# Substitutions in a minibinder against Haloterrigena Hsp20

The starting design was a helical minibinder of 73 residues, set against the heat shock protein Hsp20 from Haloterrigena. All structures and binding outcomes described here were computed rather than measured.

Target sequence: MSALRAALQDLSEDVFFDLLESEDAYLLVLDVPGVSADSLEAAVDDGRLSIEAHREKDPADDYQYLEENRSLFLDIELPLPADAVGTETEAVVERGVLELTLPKTSATGETTIDVVEEDS

Starting design: GYENEERIVELYKEARRAYKRAIKENYSEKAVKELASILREFVSYVGYKELDRSFKHLRKNKKFMERVMKEVQ

The predicted pose of the binder on its target:
Amino acid sequence: MSALRAALQDLSEDVFFDLLESEDAYLLVLDVPGVSADSLEAAVDDGRLSIEAHREKDPADDYQYLEENRSLFLDIELPLPADAVGTETEAVVERGVLELTLPKTSATGETTIDVVEEDS
Amino acid sequence: GYENEERIVELYKEARRAYKRAIKENYSEKAVKELASILREFVSYVGYKELDRSFKHLRKNKKFMERVMKEVQ
């Protein structure tokens, strides 16, 4: 959790965010104007969440930039909390808002035993 | 939008992959030259301000990126 909060504080200089928690999940809400599902890729690898997006900036042909301050690309890498199940992370983007749902582990020390059936 | 947008997106992705390789190669001089080559072409399309804005969060190793940017320039 502390590593995630530190990474998000560094991110906050360029991307507005909210971080929320429920009994079962964390929710991360990111403002990503100009980004759609087609221009966003998200992945989890080795306990790290990677988000790569490009911002579509498509002014009409008769406009020229006097100021251009929004980046073309967003590249965000966040360490997941230790109790997050990264492989079950869900991402939804709509109207320039990205919502990442990070499910928590269900129980400490839980062990699943595979039960096999022997041929009769 | 930007002329050559598809190439610019491709260069961005190539740069991201090259940075990841640089980590695995322990930030070698080869890795510096590879990333600099990609970023030099990126800059030719969109300029240094866009390079700075778009790659801000990739710069975990500041010394390596200083070496790369010297090679770009």

The binder lay across the target strand running from Phe73 to Glu77 and the loop preceding it. Binder Ile8, Val9, Tyr12, Phe42 and Ser54 gathered around target Phe73. On one side, binder Tyr2, Glu50 and Arg53 met the target loop from Glu68 to Leu72. On the other, binder Arg16, His57 and Leu58 rested against target Asp75, part of an acidic patch with Glu52 and Glu77.

## The acidic patch and the target loop

The first variant changed binder Arg16 to His. The arginine, in helix 1, had formed salt bridges with target Glu52 and Asp75. Predicted binding was reduced, and the starting design was retained. The variant could not be placed reliably on the target, so its contacts were unknown. Histidine is mostly neutral, and the lost charge may have mattered in this particular sequence.

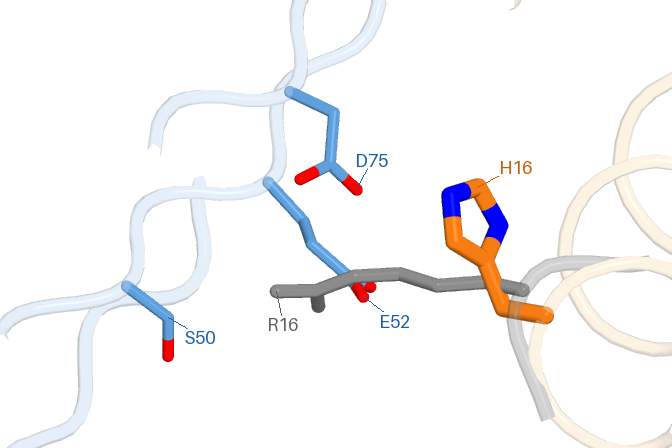
Binder Arg16 to His near target Ser50, Glu52 and Asp75, with the old side chain gray, the new one orange and target residues blue. Here and below, any dashes link polar atoms that lie close in one sampled model; a bond that most other predictions lack is treated as absent in the text.

The next variant combined binder Tyr2 to Arg with Tyr12 to Phe. Tyr2 had hydrogen-bonded to target Glu68 and touched Leu72, while Tyr12 lay against target Glu52 and Phe73. The pair came out ahead in the prediction and became the best design so far. Arg2 formed a salt bridge with target Glu68 and still touched Leu72, and Phe12 added target Asp75 to its neighbors. The new charge pairing plausibly helped, although this variant alone could not separate the two substitutions.

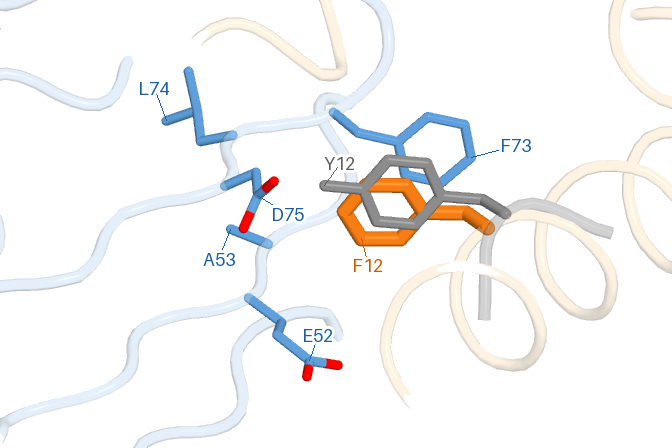
Binder Tyr12 to Phe beside target Glu52, Phe73 and Asp75.

Binder Glu50 to Leu was then paired with His57 to Ile. Glu50 had rested on target Ser71 and Leu72 and hydrogen-bonded to the Leu72 backbone, and His57 had touched target Asp75. Predicted binding was greatly reduced, and no dependable arrangement of the complex emerged. A leucine side chain cannot make that hydrogen bond, but either substitution could have been responsible.

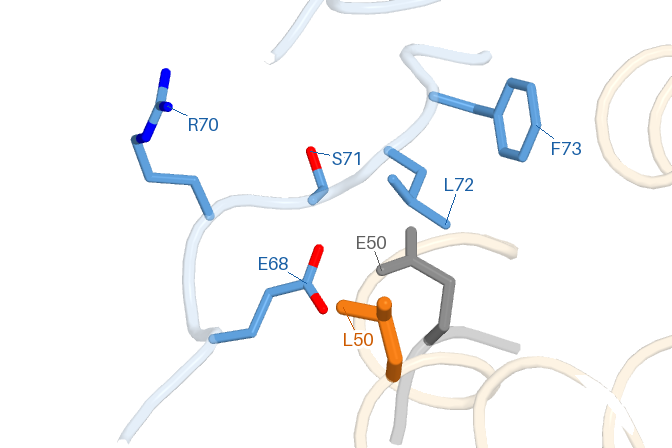
Binder Glu50 to Leu near target Glu68, Ser71 and Leu72.

## Around target Leu72 and Phe73

Binder Ile8 to Thr altered a helix 1 residue that lay against target Phe73. This variant came out behind in the prediction. Thr8 still reached the ring, but binder Arg2 lost its salt bridge to target Glu68. A smaller, more polar side chain probably made a poorer partner for the aromatic surface.

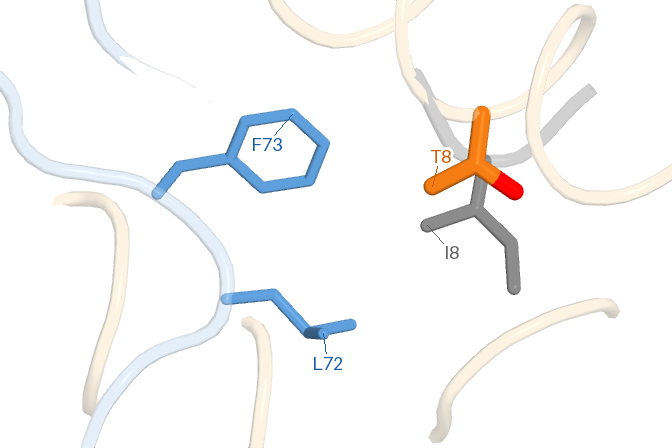
Binder Ile8 to Thr beside target Leu72 and Phe73.

In helix 2, binder Val46 to Leu lengthened a side chain that touched target Leu72. Predicted binding was reduced. Leu46 kept that contact while binder Arg2 lost its own contact with Leu72, suggesting that the added bulk disturbed the local fit.

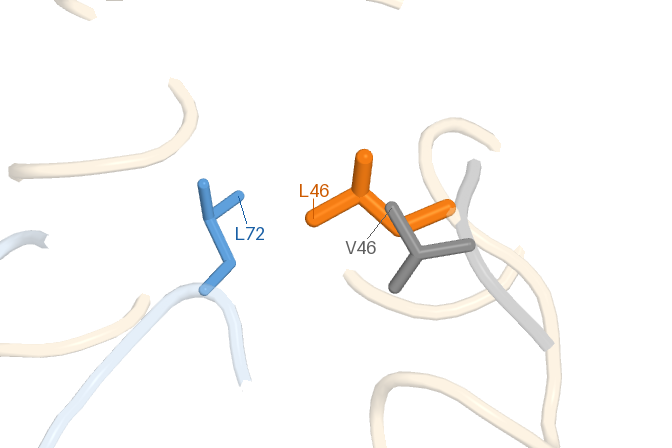
Binder Val46 to Leu next to target Leu72.

Binder Arg2 to Tyr restored the starting residue in place of the arginine that paired with target Glu68 and touched Leu72. The prediction put it behind the best design so far. Tyr2 made no lasting contact with the target, and binder Gly1 lost its backbone hydrogen bond to target Asp58. Because binder Phe12 stayed in place, this comparison isolated a benefit of Arg2, probably from its salt bridge.

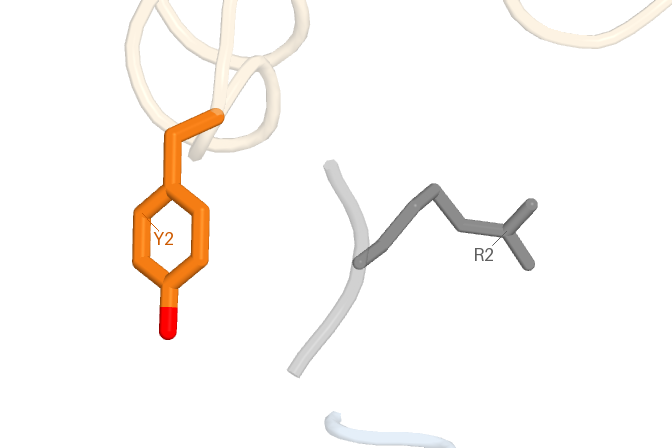
Binder Arg2 to Tyr, with the old binder laid onto the new pose and no target residue close enough to be drawn.

## The strand around target Asp75

Binder Arg16 to His was tried again, now with Leu58 to Met. Arg16 had formed salt bridges with target Glu52 and Asp75 and a hydrogen bond with Ser50, whereas Leu58 only grazed target Asp75. Predicted binding was improved, and both substitutions were carried forward. His16 hydrogen-bonded to target Glu52, the Met58 backbone hydrogen-bonded to target Asp75, and binder His57 gained a backbone-to-backbone hydrogen bond with Asp75. Helix 4 may have settled more closely onto the strand. Since His16 alone had set the starting design back, its effect appeared to depend on the surrounding sequence.

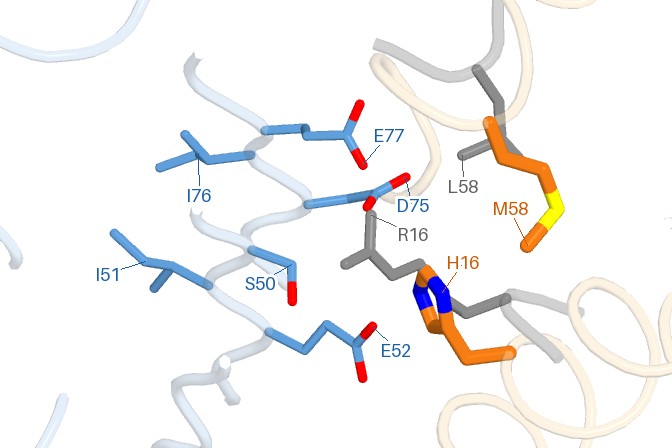
Binder Arg16 to His and Leu58 to Met, with target Ser50, Glu52, Asp75 and Glu77.

Binder His57 to Ala shortened a residue that lay along target Asp75, Ile76 and Glu77 and hydrogen-bonded to Glu77. It came out ahead in the prediction and became the best design so far. Ala57 gave up the bond to Glu77 but kept the packing and the backbone hydrogen bonds with Asp75. The useful interactions here seemed to come from the main chain, which a small, helix-favoring residue could support.

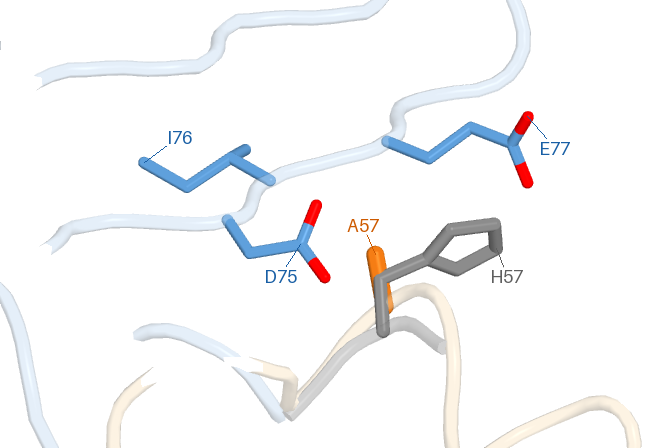
Binder His57 to Ala against target Asp75, Ile76 and Glu77.

## The target loop and neighboring Phe73

Binder Glu50 to Ser replaced the side chain that contacted target Ser71 and hydrogen-bonded to the Leu72 backbone. Predicted binding was sharply reduced. Ser50 held no consistent contact, and binder Arg2 and Glu5 came away from target Leu72 and His54, respectively. Glutamate probably supplied both the reach and the hydrogen-bond acceptor needed here, despite the like charge of nearby target Glu68.

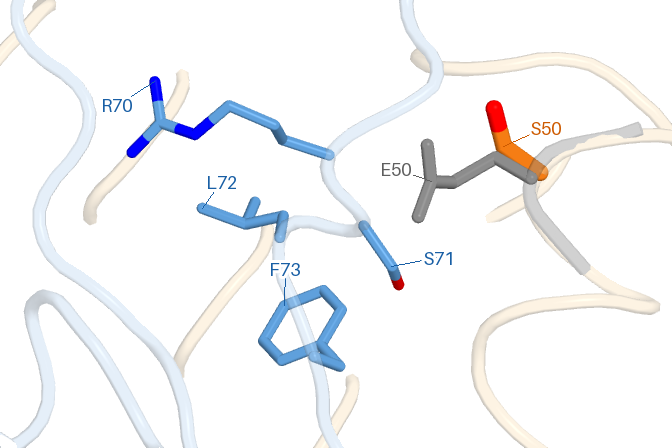
Binder Glu50 to Ser near target Arg70, Ser71, Leu72 and Phe73.

Binder Ile8 to Ala trimmed a contact with target Phe73 to a methyl group. The variant fell far behind in the prediction. Ala8 still touched the ring, but binder Arg2 lost its hold on target Glu68 and Leu72. As with threonine, the result suggested that isoleucine's nonpolar bulk both covered Phe73 and helped position the binder's N-terminus.

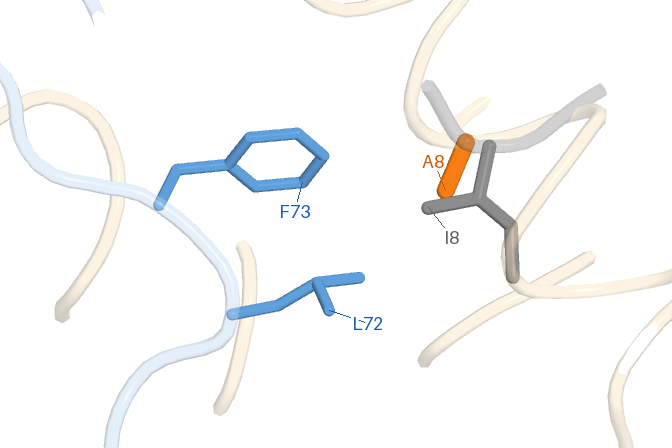
Binder Ile8 to Ala beside target Leu72 and Phe73.

Binder Phe12 to Tyr came together with Arg53 to Lys. Phe12 had lain against target Glu52 and Phe73, while Arg53 touched target Asn69 and Ser71 and hydrogen-bonded to the Glu68 backbone. A large reduction in predicted binding followed. Tyr12 added a hydrogen bond to the backbone of target Leu74, and Lys53 bonded to the backbone of target Asn69 instead of Glu68. The cost could have come from burying a hydroxyl, from an altered grip on the loop, or from both.

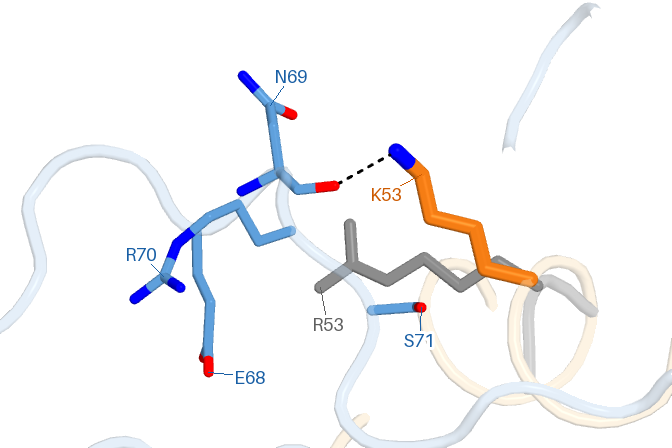
Binder Arg53 to Lys along target Glu68, Asn69, Arg70 and Ser71.

## The rim and outer surface

Binder Lys30 to Glu reversed a charge in helix 2, at a position with no regular target contact. Predicted binding was essentially unchanged, and the substitution was not kept. Glu30 was equally unengaged, which probably explained the indifference.

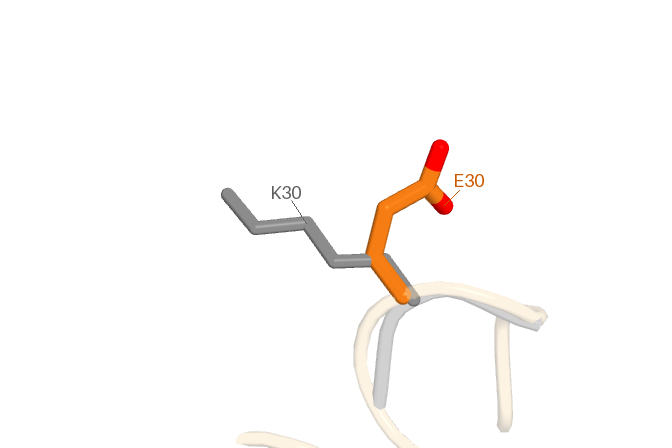
Binder Lys30 to Glu, with no target residue close enough to be drawn.

Another variant joined binder Arg2 to Gly with Phe55 to Tyr. Arg2 had engaged target Glu68 and Leu72, and Phe55 only brushed target Asp75. It came out far behind in the prediction. Gly2 made no sustained contact, and Tyr55 remained marginal. Losing the arginine was the likelier cause, given the earlier reversion at that position, although Tyr55 was never tested alone.

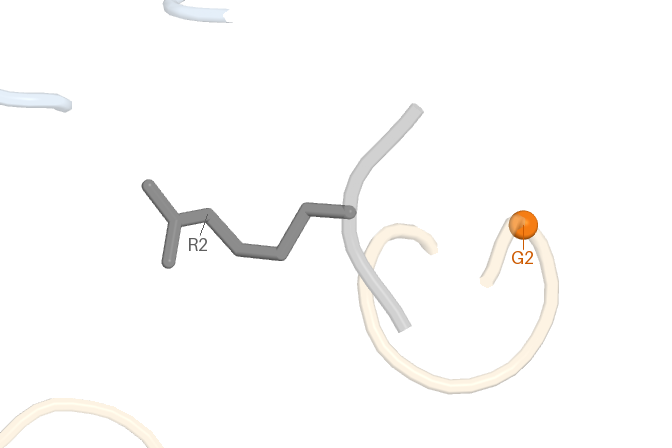
Binder Arg2 to Gly, with the old binder laid onto the new pose and no target residue near enough to be drawn.

Binder Asp52 to Glu extended a helix 3 residue that had no persistent target partner. Predicted binding stayed about the same, and aspartate was retained. The longer side chain preserved the charge and likewise found no partner, consistent with a minor role.

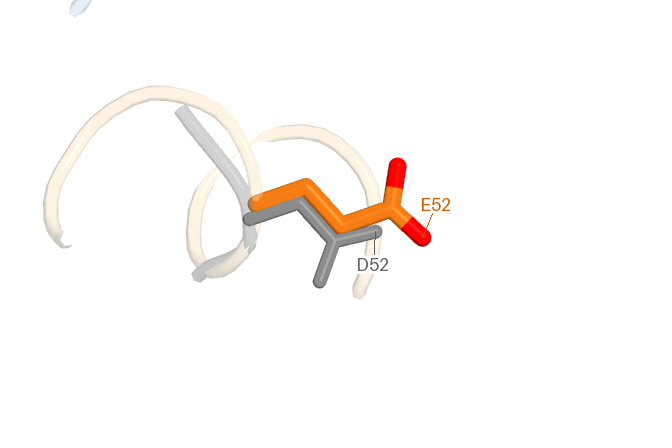
Binder Asp52 to Glu, with no target residue close enough to be drawn.

## The face bearing target Glu52, His54 and Phe73

Binder Glu5 to Tyr was combined with His16 to Arg. Glu5 had rested on target His54, while His16 hydrogen-bonded to target Glu52 and touched Asp75. Predicted binding was greatly reduced. Tyr5 nevertheless gained a hydrogen bond to the backbone of target Arg55, and Arg16 formed salt bridges with target Glu52, Asp75 and Glu77. Binder Val46 and Lys49, however, lost contact with target Leu72 and Asn69, respectively. Gains along helix 1 may have come at the expense of the loop contacts, though neither substitution could be singled out.

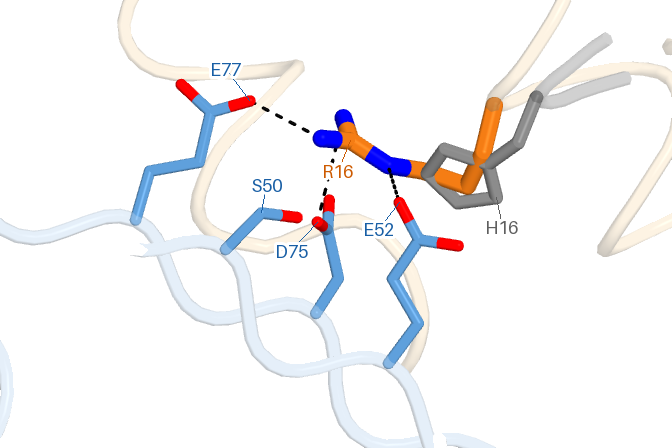
Binder His16 to Arg near target Ser50, Glu52, Asp75 and Glu77.

Binder Phe42 to Trp enlarged a ring that sat against target Phe73. The variant came out behind in the prediction. Trp42 touched the same residue, and the contacts did not explain the decline.

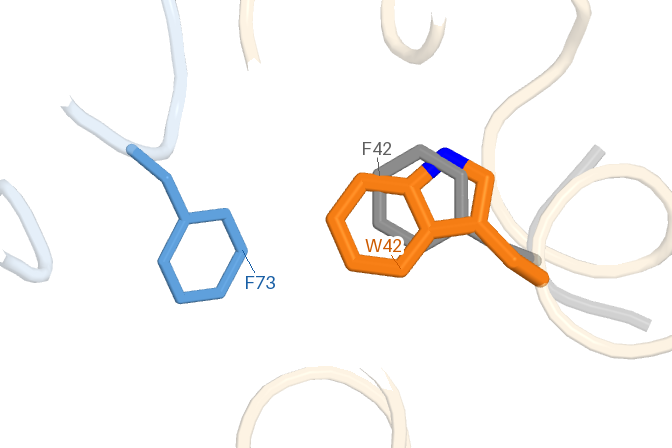
Binder Phe42 to Trp against target Phe73.

## The interface as a whole

The best design overall carried Tyr2 to Arg, Tyr12 to Phe, Arg16 to His, His57 to Ala and Leu58 to Met. Its predicted binding was greatly improved over the start, and its interface was modelled with confidence.

Final design: GRENEERIVELFKEAHRAYKRAIKENYSEKAVKELASILREFVSYVGYKELDRSFKAMRKNKKFMERVMKEVQ

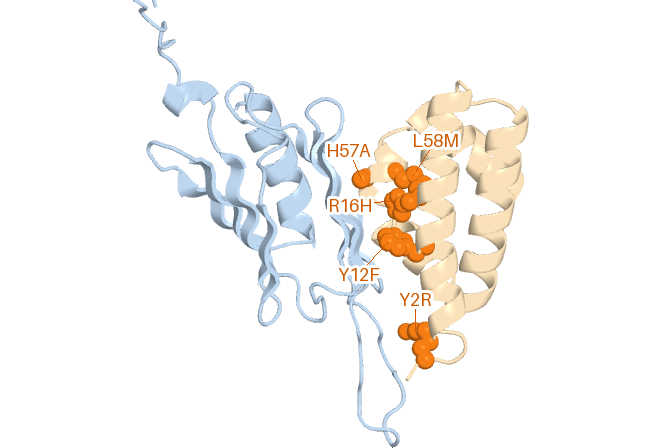
The whole final complex, with the target pale blue, the binder pale orange and side chains that differ from the start as orange spheres.

The predictions favored a closely fitted nonpolar cluster around target Leu72 and Phe73, built from binder Ile8, Val9, Phe12, Phe42 and Val46. At the target loop, they favored long, charged side chains: binder Arg2 to pair with target Glu68, and binder Glu50 to reach the Leu72 backbone. Binder Arg53 also held this loop, although its contribution was not isolated. Along the acidic patch, they favored a small residue at binder position 57, bonded through its backbone to target Asp75, with binder His16 and Met58 supported only as a pair.

The predictions disfavored shrinking binder positions 8 or 50, enlarging positions 42 or 46, and removing Arg2. Extra salt bridges to the acidic patch did not guarantee better predicted binding, and the substitutions at noncontacting binder positions 30 and 52 made little difference.